Binder mutations at a site on 6-carboxy-5,6,7,8-tetrahydropterin synthase

A loop histidine, approached from several positions along one binder helix, marks this site on bacterial 6-carboxy-5,6,7,8-tetrahydropterin synthase. The binder is a 67-residue minibinder with two helices at the interface. Every structure and binding effect described here is computed rather than measured.

Target sequence: MFKLMIETSFASAHQLRGYKGKCENIHGHNWKVKVCVVAHELNDIGIAIDFHDLKRHTNEVINQLDHKNVNEIYPFTEINPSSENIAKWIYEMLKERLIDYSNISLYSVTVWESSTASATYQKE

Starting binder sequence: SPLPSVPELLEQFLRTFSRDDRELGLSDGPDGGLTAAEEQRHRRSFLPILQRWHAQEAAARRRAAAQ

Mutations are always in the binder, and the residues they contact belong to the target. Each step is compared with the reference, the best design up to that point.

1. p.Leu26Phe alters a binder loop residue lying against target Ser9, Asn30 and Lys32. The variant underperforms in silico. The ring keeps these neighbours and adds Trp31, but binder Arg41 loses target His67, suggesting that the extra bulk shifts the binder.

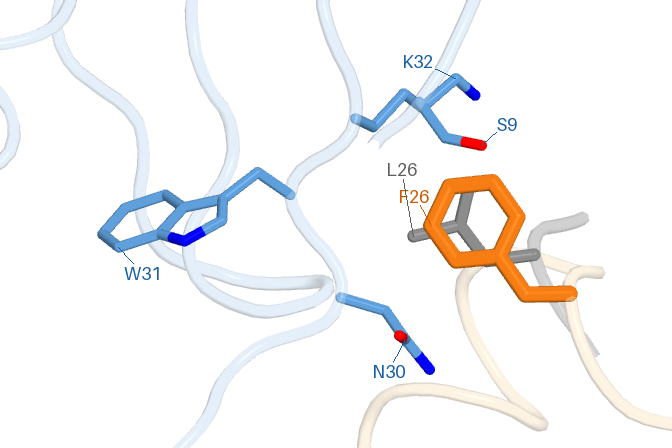
p.Leu26Phe beside target Ser9, Asn30, Trp31 and Lys32, with the old side chain gray, the new one orange and target residues blue. In every panel, a dashed line is a polar contact in that particular model; only those that persist from model to model count as bonds in the text.

2. p.Ile49Asn replaces a second-helix residue resting on target Lys68 and Asn69. The predicted effect is negative. Asparagine reaches the same residues, but its polar amide probably covers them less well than a branched hydrocarbon.

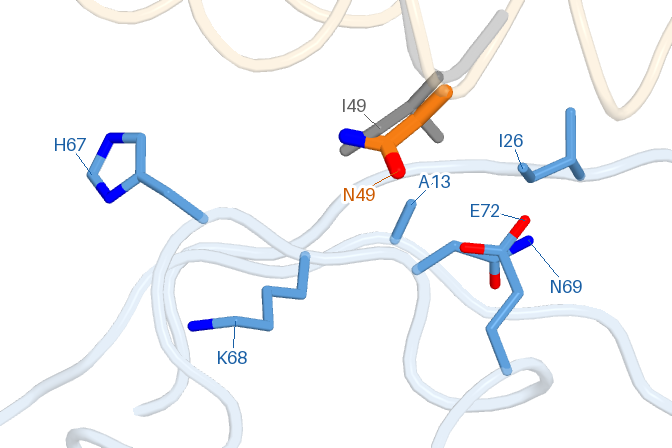
p.Ile49Asn with target His67, Lys68, Asn69 and Glu72.

3. p.Phe13Asn removes a first-helix ring touching target Ala13, His27 and Gly28. The mutation is predicted to be harmless, but is not adopted. Asparagine keeps His27 and hydrogen-bonds to the Gly28 backbone, while binder Phe17 gains a backbone hydrogen bond with target Asn30. These bonds may offset the lost ring.

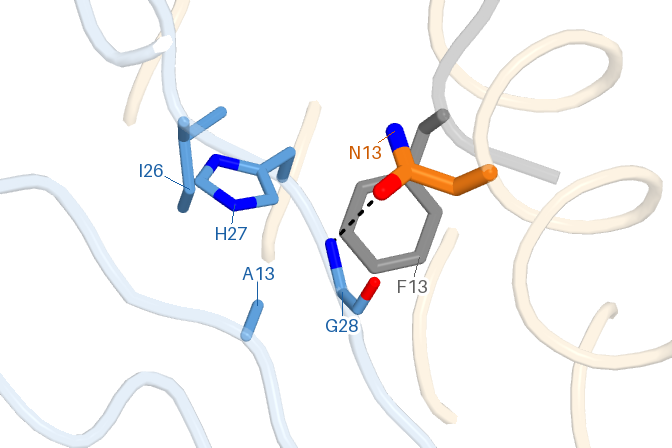
p.Phe13Asn with target Ala13, Ile26, His27 and Gly28.

4. p.Leu9Glu, p.Glu23Pro and p.Arg61Thr come together. Glu23 hydrogen-bonds to target Ser115, while Leu9 and Arg61 graze Ile26 and Asn25, respectively. The modelled interaction gets weaker. Glu9 and Thr61 find no lasting partner, and Pro23 touches Lys32 and Ser115 without the hydrogen bond. Binder Asp21 loses its bond to Asn30, and Leu24 leaves Ser114 and Ser115. Proline may distort the first helix, though its effect is not isolated.

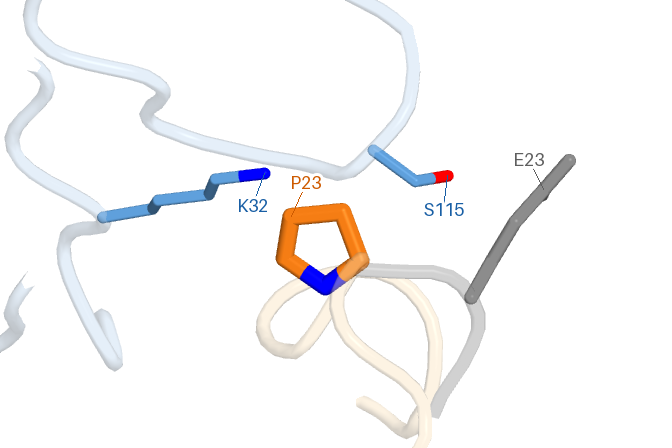
p.Glu23Pro with target Lys32 and Ser115.

5. p.Trp53Gln exchanges a second-helix indole that hydrogen-bonds to target Gln15 and covers Asn25 and Ile26. This is predicted to be harmful. Glutamine retains only Ile26, so the site appears to favor a broad ring that also donates a hydrogen bond.

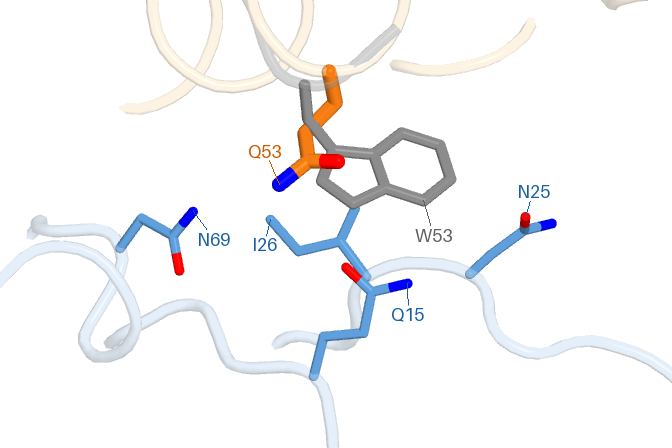
p.Trp53Gln with target Gln15, Asn25, Ile26 and Asn69.

6. p.Pro4Phe changes a residue in the binder's N-terminal loop that just brushes target Asn25. The variant outperforms in silico and becomes the reference. Phe4 makes no persistent target contact, so the contacts leave the gain unexplained.

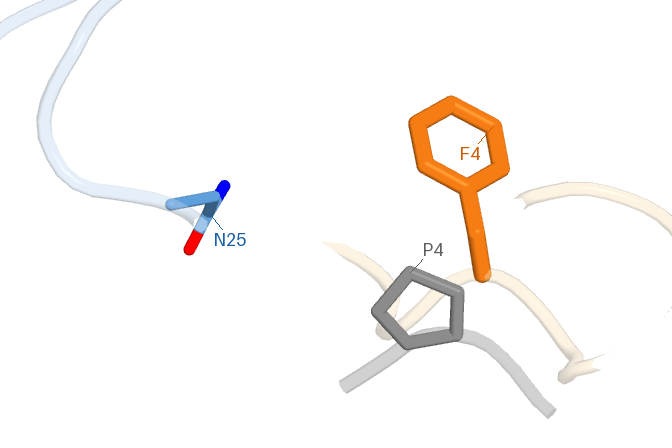
p.Pro4Phe near target Asn25.

7. p.Leu24Met affects a first-helix residue set against target Lys32, Ser114 and Ser115. The predicted effect is positive, and the mutation is carried forward. Methionine keeps both serines, although the Lys32 contact drops out and binder Leu50 loosens from target Ile26. A flexible, unbranched chain may fit this surface better, but no new contact accounts for the result.

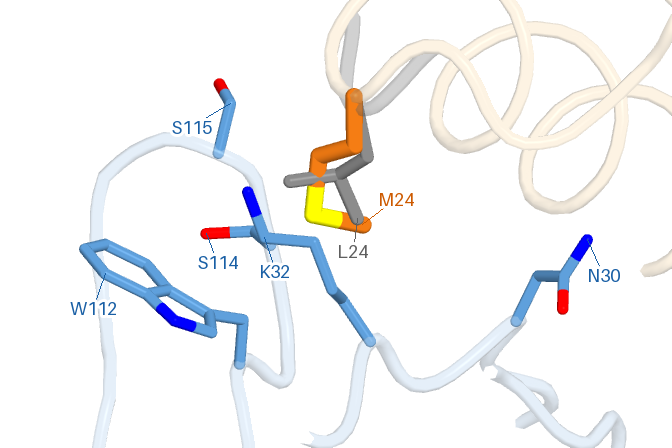
p.Leu24Met with target Asn30, Lys32, Trp112, Ser114 and Ser115.

8. p.Glu23Trp, p.Phe46Leu and p.Leu50Tyr are combined. Glu23 bonds to target Ser115; Phe46, in the second helix, sits against Ala11, Ser12, Ala13 and His67; Leu50 skims Ile26. The modelled interaction gets much weaker. Trp23 touches Ser115 without bonding and Tyr50 meets Ile26, but Leu46 only grazes His67, and binder Phe13 loses Ala13, Ile26 and His27. Removing the Phe46 ring is a plausible cause, though the mutations cannot be separated.

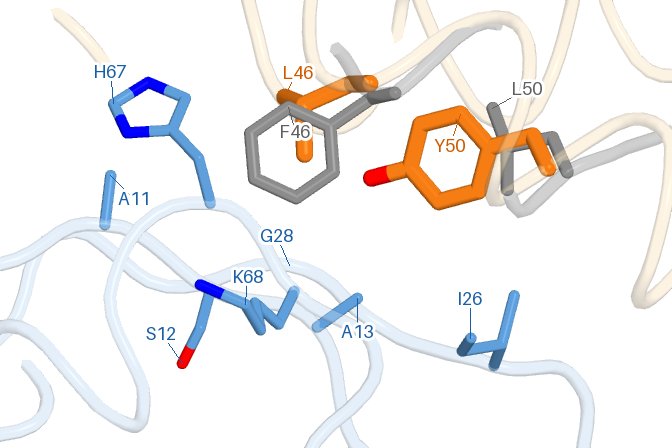
p.Phe46Leu and p.Leu50Tyr with target Ala11, Ser12, Ala13, Ile26 and His67.

9. p.Phe46Gln changes only the ring lying between target Ala11 to Ala13 and His67. The predicted effect is strongly negative. The variant cannot be placed reliably on the target, which suggests that this ring anchors the interface and a flexible amide cannot replace it.

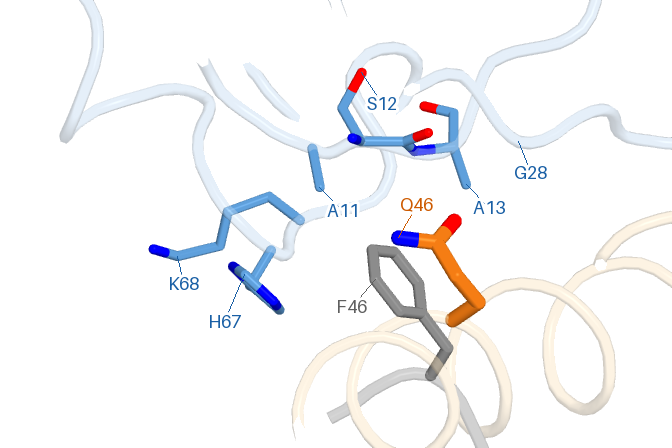
p.Phe46Gln laid onto the reference pose, with target Ala11, Ser12, Ala13 and His67.

10. p.Met24Gln, p.Leu26Gly and p.Phe46Leu alter residues touching, in turn, target Ser114 and Ser115; Ser9, Asn30 and Lys32; and Ala11 to Ala13 with His67. The variant underperforms by a wide margin in silico. No dependable pose emerges, probably because nonpolar surface is removed in several places at once.

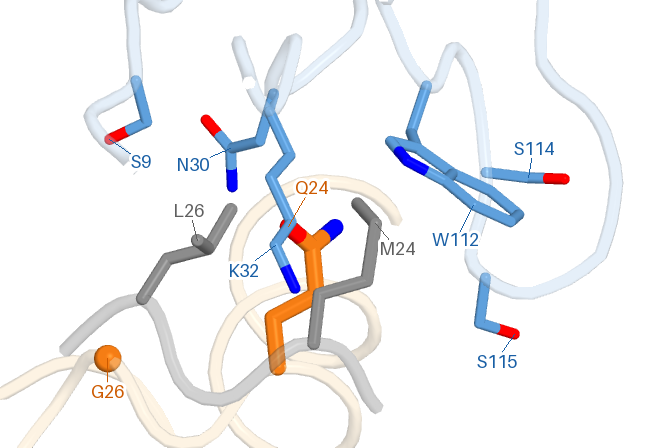
p.Met24Gln and p.Leu26Gly with target Ser9, Asn30, Lys32, Ser114 and Ser115.

11. p.His42Asp replaces a second-helix imidazole that leans on and hydrogen-bonds to target His67. The predicted effect is neutral, and the reference stands. Aspartate keeps the bond without the ring contact, and binder Phe17 gains the backbone bond with Asn30. Hydrogen bonding apparently suffices at position 42.

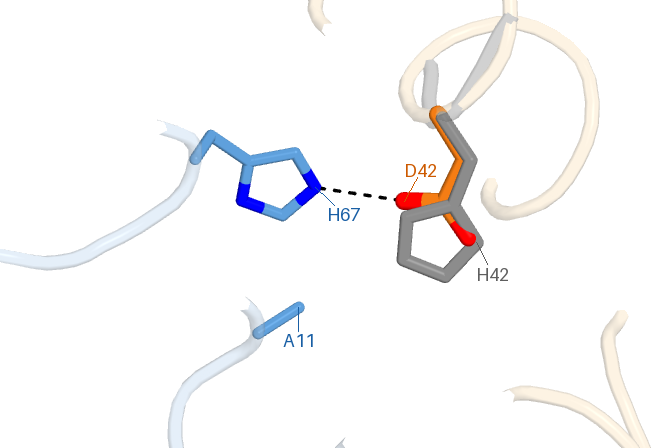
p.His42Asp with target Ala11 and His67.

12. p.Phe13Met revisits the ring now touching target Ala13, Ile26, His27 and Gly28. The modelled interaction is about unchanged, and phenylalanine stays. Methionine holds His27 and Gly28, while binder Leu50 regains Ile26. As in step 3, an aromatic side chain seems dispensable here.

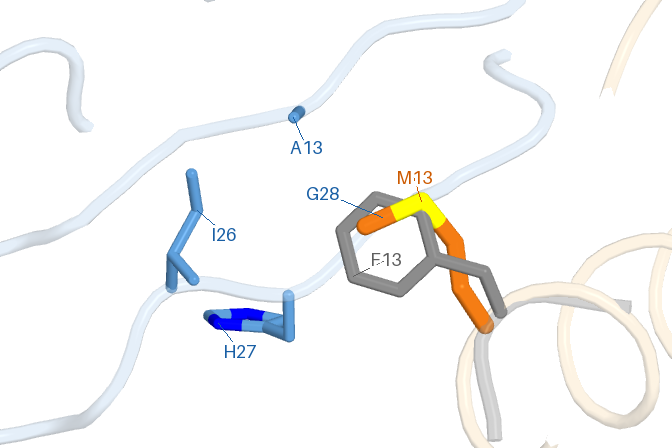
p.Phe13Met with target Ala13, Ile26, His27 and Gly28.

13. p.Phe4Pro, p.Asp21Ala and p.His42Asp are applied together. Phe4 has no regular partner, first-helix Asp21 hydrogen-bonds to target Asn30, and His42 bonds to His67. The modelled interaction gets stronger, and this variant becomes the reference. Pro4 brushes Asn25, Ala21 lightly touches Asn30, Asp42 keeps the His67 bond, and binder Phe17 bonds to Asn30 through the backbone. Since p.His42Asp alone is neutral and p.Phe4Pro undoes an earlier gain, helix-favoring Ala21 may contribute, but it is never tested alone.

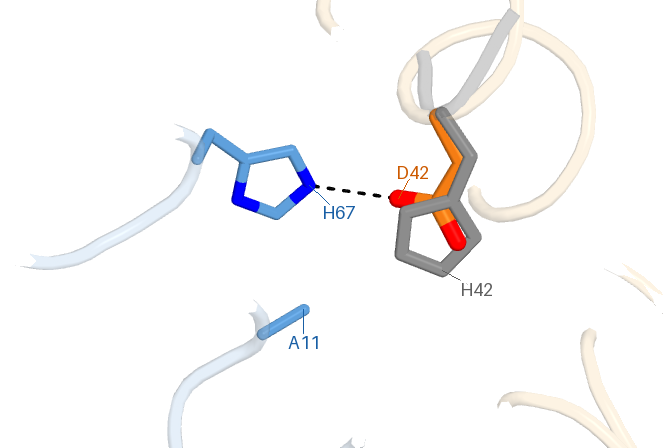
p.His42Asp, one of this step's mutations, with target Ala11 and His67.

14. p.Phe46Tyr adds a hydroxyl to the ring beside target Ala11, Ser12, Ala13 and His67. The mutation is predicted to be harmful. Tyrosine hydrogen-bonds to the backbone of Ala11, Ala13 and Lys68, while binder Glu23 loses its close fit against Ser115. The new bonds may not repay the cost of burying a polar group in a snug space.

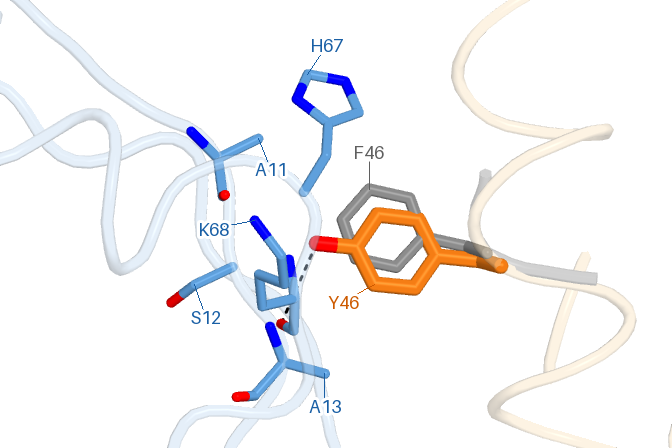
p.Phe46Tyr with target Ala11, Ser12, Ala13, His67 and Lys68.

15. p.Phe13Gln, p.Phe17Val and p.Arg41Leu span both helices. Phe13 touches target Ala13 and Ile26 to Gly28; Phe17 covers Ala11 and Gly28 to Asn30; Arg41 lies on His67 and forms a salt bridge with Asp66. The predicted effect is negative. Gln13 bonds to the Ser12 and Gly28 backbone, Val17 loses Gly28, and Leu41 keeps His67 without the salt bridge. Because position 13 tolerates other replacements, the smaller residue at 17 or the lost charge at 41 is the likelier cause.

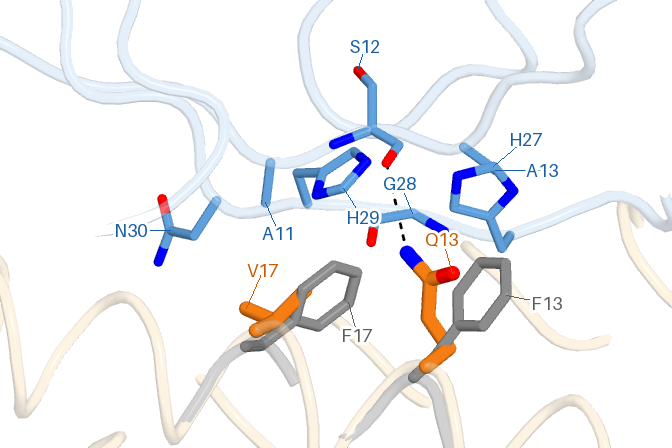
p.Phe17Val and p.Phe13Gln with target Ala11 to Ala13 and His27 to Asn30.

16. p.Leu26Ala, p.Ile49Val and p.Trp53Tyr each shrink a side chain. Leu26 meets target Ser9, Asn30 and Lys32; Ile49 meets Lys68; Trp53 bonds to Gln15 and covers Asn25 and Ile26. The variant underperforms markedly in silico. Ala26 has no lasting contact, Val49 touches Lys68 and Asn69, and Tyr53 trades the Gln15 bond for bonds to Asn25 and the Ile26 backbone. Binder Met24 also loses Trp112, and Phe46 loses Ala13. Reduced nonpolar coverage probably matters, but no single mutation can be blamed.

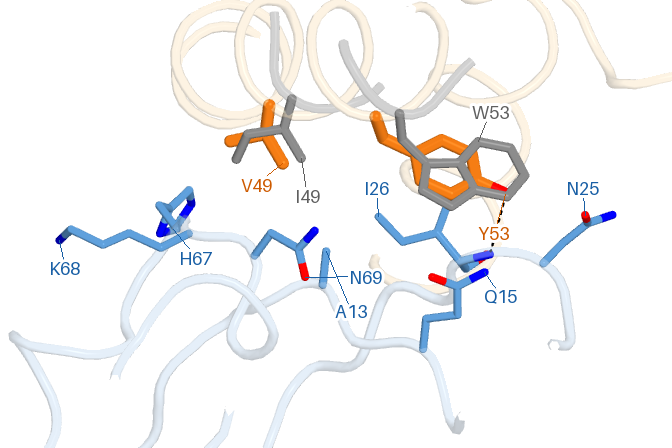
p.Trp53Tyr and p.Ile49Val with target Gln15, Asn25, Ile26, Lys68 and Asn69.

The best design overall comes from step 13 and carries p.Asp21Ala, p.Leu24Met and p.His42Asp, with Pro4 restored. It far outperforms the starting binder in silico, and its interface is predicted with confidence.

Final binder sequence: SPLPSVPELLEQFLRTFSRDAREMGLSDGPDGGLTAAEEQRDRRSFLPILQRWHAQEAAARRRAAAQ

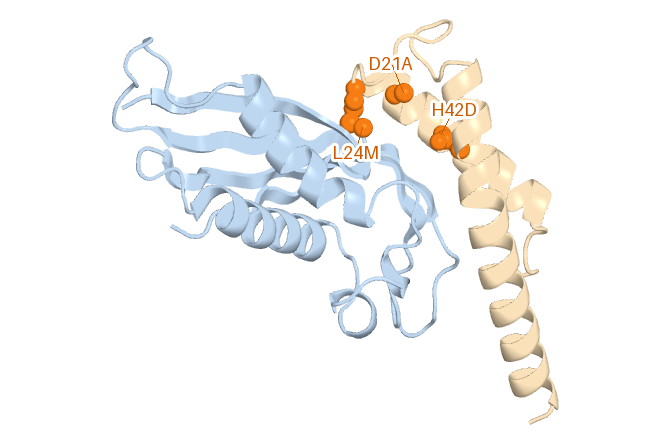
The final complex, with the target pale blue, the binder pale orange and side chains that differ from the start as orange spheres.

The predictions favor a binder anchored by Phe46, an unsubstituted ring between target Ala11 to Ala13 and His67. They also favor tryptophan at 53 against Gln15, Asn25 and Ile26, a nonpolar residue at 49 over Lys68, leucine at 26 beside Ser9, Asn30 and Lys32, and methionine at 24 by Trp112 to Ser115. Position 42 accepts either histidine or aspartate as a hydrogen-bond partner for His67, and position 13 tolerates asparagine or methionine. Binder Phe17, the Glu23 bond to target Ser115, and the salt bridges from Arg41 and Arg52 to target Asp66 and Glu72 persist, though none is tested alone. The predictions argue against polar groups at 46 or 49, glutamine at 53, a bulky ring at 26, and shrinking several nonpolar contact residues together.